The target was the flagellar secretion chaperone FliS from Bacillota.

Target sequence: MPENPYQKYKKTRFETANREKLILMLYEGAIKSLNHAKKGMEEDNIELINESLKKSQDIINELMVSLNPEAGEIATNLYSLYDYMQRRLIEANLKKEIEPVKEVKKMVEELHETWKEAMLQVHKTKYAGQKKQGGFSLEG

Starting minibinder: SEEEDKKFFKNLAKKALKAAEKVLKKYKEDGGDPEIIKKMEKEAEKIAKEIKKAKSKDEAIKVLIKALFLAILALFFYAYLINN

Predicted starting complex, target first:
């Protein structure tokens, strides 16, 4: 199917978004899809479970492929954490268990808050110095 | 198992903390802000103690995220330093 103007607009806007905001948006999307998966488990809605867990895994995969290898061991550690999340969500879907979903959701929520706090600290430094900020080395 | 997961995440936390300390060392060597260095070294010491004390998978994951936070913050401050 050819790309329509609305899809083109969304892609361009996404690509011009601040790299820091992109990471936050991915975490927010993952939390939303994990909440849908939790609801699916609670309602025994197999279709909702499958759709929402697939979405969650796609978002986590996007986080994994966006890691900047030049960040070295920090990127490797984040990759290992995301890989653990993937394995837990696969288990959750195979066994239709809610607990791995809750675990991954809690981990994503903590990472989301961690990134927000880090960006706030850098933002305060930028205001104080009025200096040009370098790019995020963790984004690929 | 829970014990295997705990060990895995404690080891990851140690690696993340070491990475943070490595970046912080570069930051310090390249003339980084002394107040930022002092605060981050103090937090690194606190995290090291928390890694040793972690008794569960959940505690190990929490301390790993703290170590990753420190590492990410160190990278941001270092990137800021070298672009000025």
């Amino acid at each position: 199917m050819p790309e329509n103007p609305y899809q083109k607009y969304k892609k361009t806007r996404f690509e011009t978004a601040n790299r820091e905001k992109l990471i936050l948006m991915l975490y927010e999307g993952a939390i939303k899809s994990l909440n849908h998966a939790k609801k699916g488990m609670e309602e025994d809605n197999i279709e909702l479970i499958n759709e929402s867990l697939k979405k969650s895994q796609d978002i986590i995969n996007e986080l994994m492929v966006s890691l900047n290898p030049e960040a070295g061991e920090i990127a490797t550690n984040l990759y290992s954490l995301y890989d653990y999340m993937q394995r837990r969500l696969i288990e959750a879907n195979l066994k239709k268990e809610i607990e791995p979903v809750k675990e991954v959701k809690k981990m994503v929520e903590e990472l989301h808050e961690t990134w927000k706090e880090a960006m706030l600290q850098v933002h305060k430094t930028k205001y104080a110095g009025q200096k040009k900020q370098g790019g995020f080395s963790l984004e690929g | 198992s829970e014990e295997e997961d705990k060990k895995f995440f404690k080891n990851l936390a140690k690696k993340a903390l070491k990475a943070a300390e490595k970046v912080l060392k570069k930051y310090k060597e390249d003339g980084g802000d002394p107040e930022i260095i002092k605060k981050m070294e103090k937090e690194a010491e606190k995290i090291a103690k928390e890694i040793k004390k972690a008794k569960s998978k959940d505690e190990a994951i929490k301390v790993l995220i703290k170590a990753l936070f420190l590492a990410i913050l160190a990278l941001f401050f270092y990137a800021y330093l070298i672009n000025n």

All structures and binding outcomes here were predicted from modeled complexes, not measured.

The variant containing A19N, K57V and Y80Q was predicted to bind far more loosely than the start, which remained the incumbent. Binder K57 had hydrogen-bonded to target Y84 and formed a salt bridge with target E103, while binder A19 and Y80 only grazed FliS. Valine could supply neither bond, but the variant had no reliable pose and no swap was isolated.

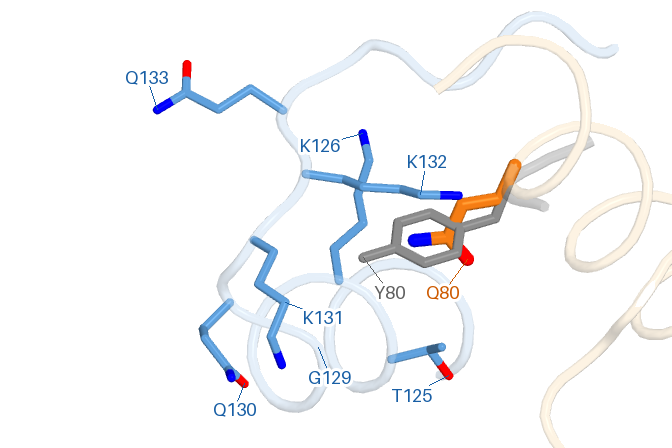
Y80Q near target K126, Q130, K132 and Q133, with the old side chain gray, the new one orange and target residues blue. The close-ups each come from a single predicted structure, whose polar contacts are dashed; the discussion ignores those that don't recur across predictions.

Edited by D30A, the binder was expected to bind more strongly, and it became the incumbent. Neither side chain at this helix 1 position made steady contact with the target. On helix 3, binder L64, L75 and F76 picked up target L81, A71 and M119 respectively, while binder I65 lost target L111. Any benefit was presumably indirect.

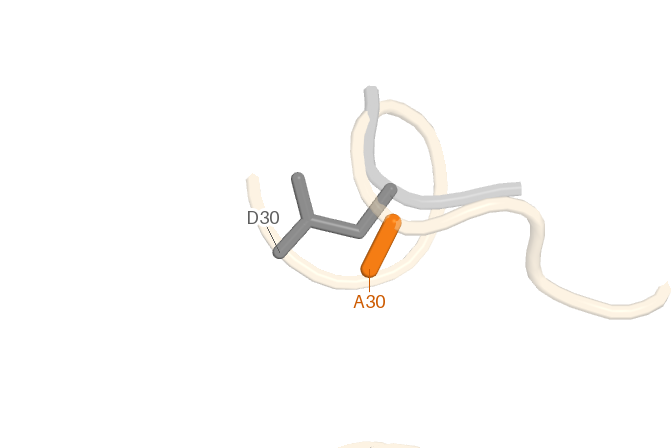
D30A, with the old binder overlaid on the new pose and no target residue near enough to draw.

Flagging K18R, L73V and L75A: probably far looser than the incumbent, by prediction, and dropped. Binder position 18 stayed off the interface. Valine at 73 kept target A118 but lost Q121, and alanine at 75 lost target A71 and only brushed I74. Shortening two helix 3 leucines likely thinned the hydrophobic packing, though their shares could not be separated.

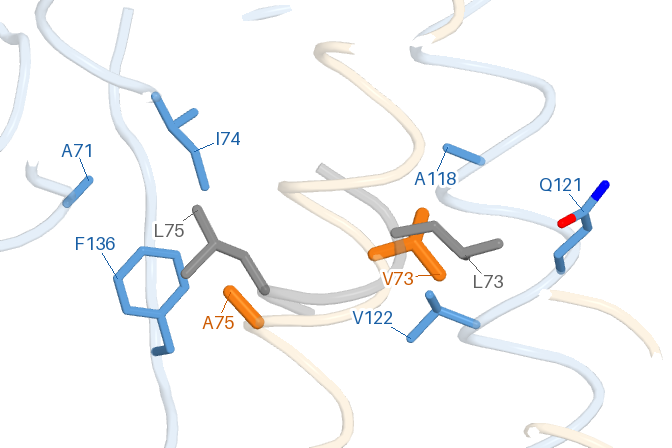
L73V and L75A beside target A71, I74, A118 and Q121.

Predicted affinity after L73Y alone: greatly reduced, so leucine stayed. The tyrosine rested against target Q121 but lost A118, and binder L75 came away from target A71. A rigid ring with a polar tip may have fitted poorly over the small target alanine.

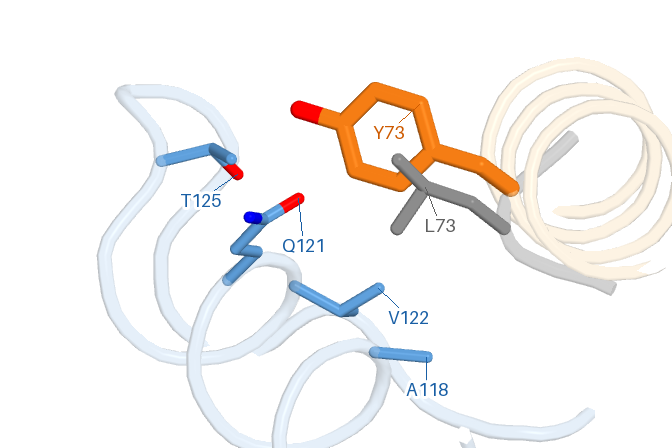
L73Y with target A118, Q121, V122 and T125.

The sequence containing L73F bound far more loosely in the model and was set aside. Phenylalanine kept both target A118 and Q121, and binder I65 regained target L111. However, binder F69 lost target E117 and A118, and binder L64 lost target L81. Even without a hydroxyl, a ring here seemed to disturb other packing.

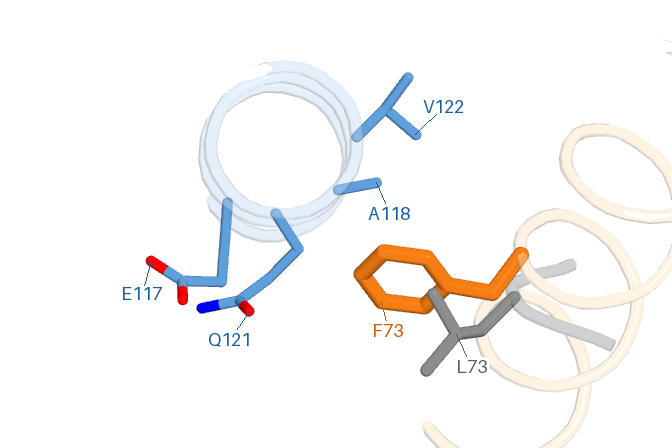
L73F with target E117, A118, Q121 and V122.

With A71L and L73Y, the binder was expected to bind much less strongly, and the incumbent stood. Binder A71 had sat against target I74, but this variant could not be placed reliably. Since L73Y was already costly alone, the result said little about leucine at 71.

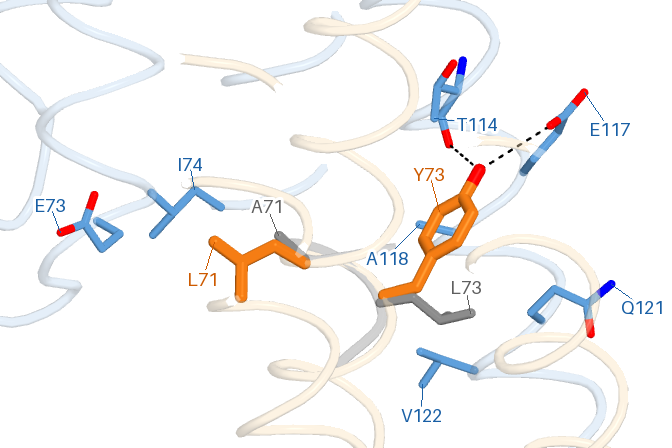
A71L and L73Y near target E73, I74, A118 and Q121.

Flagging F77Y and A79F: modeled as probably tighter than the incumbent, and both carried forward. Binder Y77 kept the old contact with target V122 and added packing and a hydrogen bond to target T125. Binder F79 reached target E70, where alanine had held nothing, and binder I65 recovered target L111. Either swap could have helped by extending the interface near the end of helix 3.

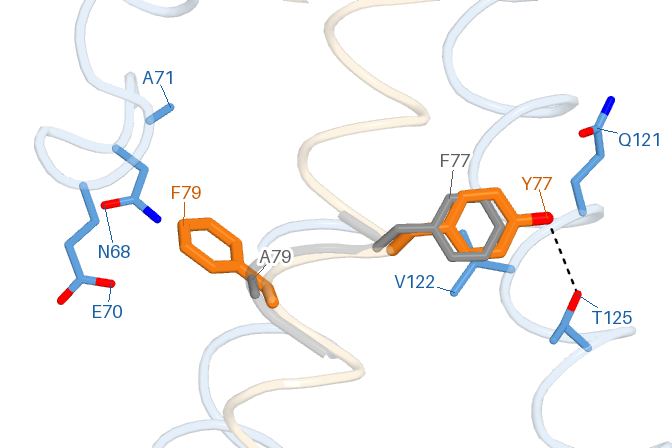
F77Y and A79F with target E70, V122 and T125.

Computed affinity after K57D and L73M: sharply reduced, and neither swap was kept. No dependable pose emerged. Aspartate may have turned the lysine's attraction to target E103 into repulsion, and flexible methionine may have covered target A118 and Q121 less well than leucine.

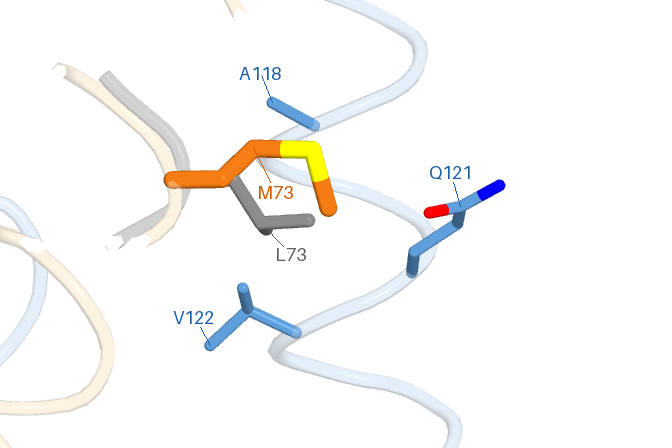
L73M near target A118, Q121 and V122.

The variant containing I72E and N84Q was predicted to bind far more loosely and was discarded. Binder I72 had leaned on target W115, whereas the binder's terminal N84 only skimmed target Y9. Burying a charge beside tryptophan seemed the likelier problem, but there was no trustworthy pose to check.

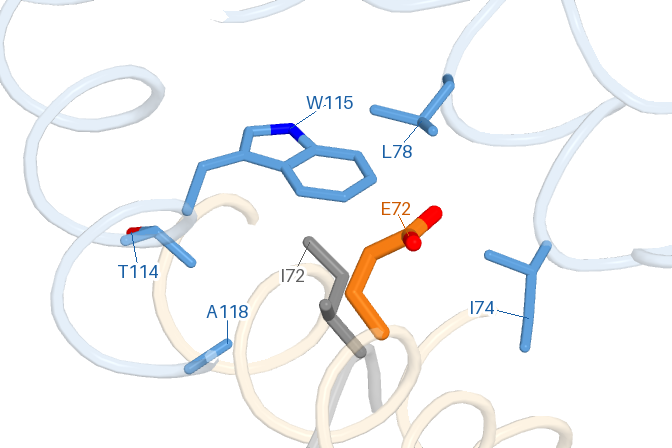
I72E among target I74, L78, T114, W115 and A118.

Given I65F, the binder was expected to bind more strongly, making it the new incumbent. Isoleucine had touched target E110 and L111, and phenylalanine kept both while adding target L81 and M107. The larger ring appeared to fill hydrophobic space between two target helices, outweighing the contacts that binder L64 and L68 lost with target L81 and L78.

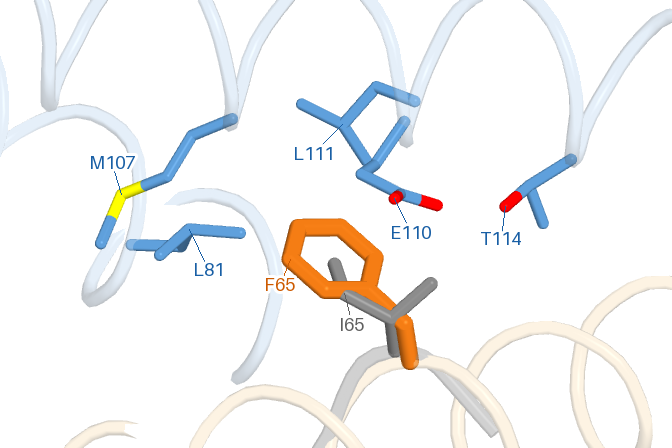
I65F among target L81, M107, E110 and L111.

Flagging L12N, K22L and A71E: predicted to be probably looser than the incumbent, and not retained. On helix 1, N12 gave up leucine's packing against target N77 and L81, and L22 lost the salt bridge to target E73. On helix 3, E71 gained hydrogen bonds to target N77 and the backbone of target I74, which apparently did not repay the losses.

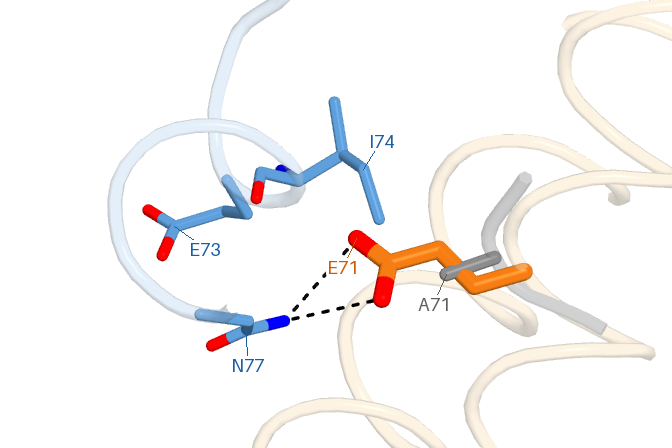
A71E beside target E73, I74 and N77.

Modeled affinity after A19R, F65V and F69L: greatly reduced, leaving the incumbent in place. Binder A19 had lain against target E73, binder F65 had bridged two target helices, and binder F69 had covered target T114, E117 and A118. Removing both rings or crowding in an arginine could each have hurt, but no credible pose was available to distinguish them.

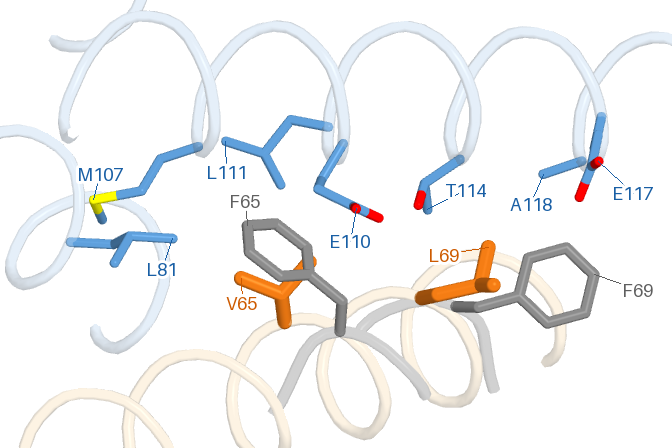
F65V and F69L near target L81, M107, L111, T114, E117 and A118.

The sequence containing L12Y bound far more loosely in the prediction, so leucine stayed. Tyrosine traded packing against target N77 and L81 for contact and a hydrogen bond with target S80, and binder K57 lost its hydrogen bond to target Y84. A polar contact seemed a poor substitute for leucine's nonpolar fit.

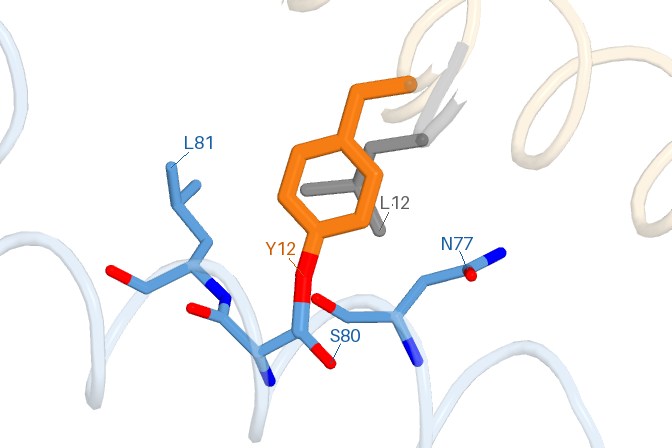
L12Y with target N77, S80 and L81.

Edited by K6F, A16T and F76L, the binder was expected to bind more strongly, and all three swaps entered the incumbent. Binder position 6 had no lasting contact before or after. Binder T16 hydrogen-bonded to target N77, which alanine had scarcely reached, and binder L76 lost target W115 but kept A118, M119 and V122. Elsewhere, binder D5 engaged target Y84 and binder L68 regained target L78. No single swap could be credited.

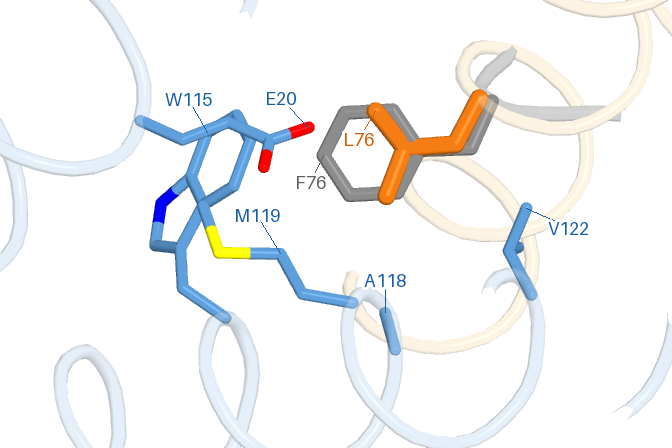
F76L with target W115, A118, M119 and V122.

Flagging A19L: computed as probably far looser than the incumbent, and rejected. Leucine kept target E73 and added target I74, but binder A71 lost its own contact with I74, and binder T16 lost its hydrogen bond to target N77. The added bulk may have wedged these neighbors away from the target.

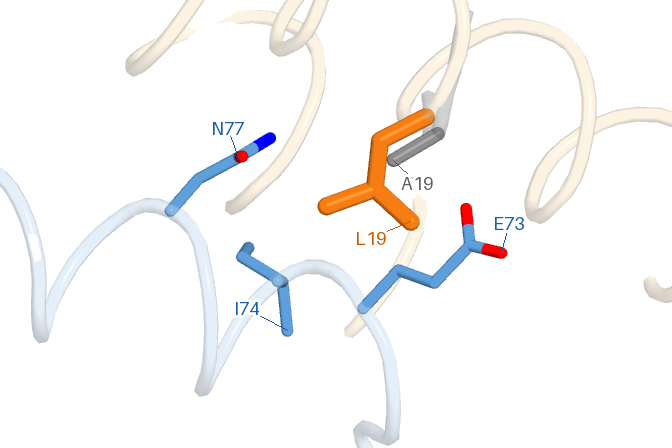
A19L beside target E73, I74 and N77.

Predicted affinity after Y77L: about unchanged, so the incumbent kept tyrosine. Leucine held target V122 but lost the packing and hydrogen bond to target T125, and binder L73 lost target Q121. Covering V122 therefore seemed sufficient at position 77, hinting that the earlier paired gain had not depended on that hydrogen bond.

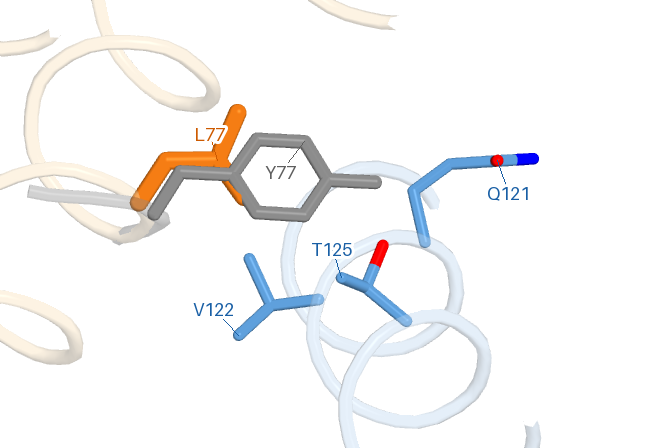
Y77L with target Q121, V122 and T125.

The variant containing L12A, K15I and L73A was predicted to bind far more loosely and was not kept. Binder A12 lost target N77 and L81, and binder A73 only grazed target A118 and V122. Binder I15 preserved the backbone hydrogen bond to target N77 and added packing there. Truncating the two leucines was the plausible cost, in line with earlier swaps at both sites.

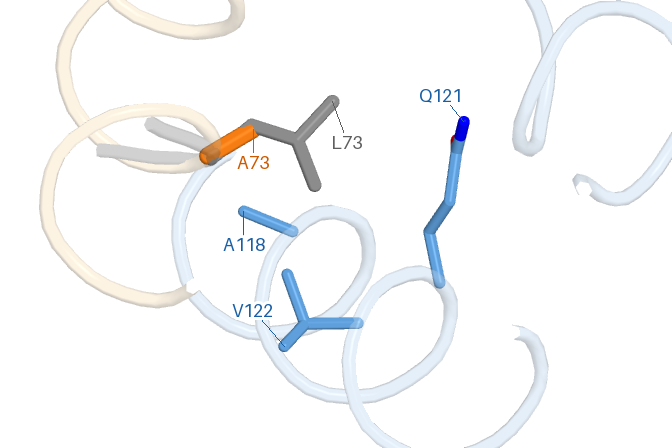
L73A near target A118, Q121 and V122.

The best design carried K6F, A16T, D30A, I65F, F76L, F77Y and A79F, and was predicted to bind far more tightly than the start.

Final sequence: SEEEDFKFFKNLAKKTLKAAEKVLKKYKEAGGDPEIIKKMEKEAEKIAKEIKKAKSKDEAIKVLFKALFLAILALLYYFYLINN

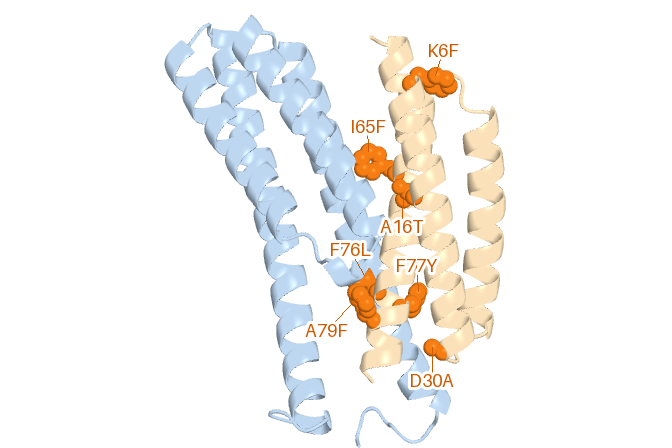
The final complex, with the target pale blue, the binder pale orange and side chains that differ from the start as orange spheres.

Overall, the predictions favored a hydrophobic face on binder helix 3. It had phenylalanine at 65 against target L81, M107 and L111, and leucine at 73 against target A118 and Q121. Binder F69, I72, L75 and L76 continued that face, though none was changed alone, and position 77 accepted tyrosine or leucine over target V122. On helix 1, they favored leucine at 12 against target N77 and L81, and a small residue at 19. Polar pairs bordered this core in the best model: binder T16 with target N77, binder K22 with target E73, and binder K57 with target Y84 and E103.

The predictions most clearly disfavored aromatic rings at binder position 73, tyrosine at 12 and bulk at 19. Combined swaps also argued, less directly, against shortening the leucines at 12, 73 and 75 or placing acidic residues at 57 and 72. An added hydrogen bond did not appear to compensate for lost core packing.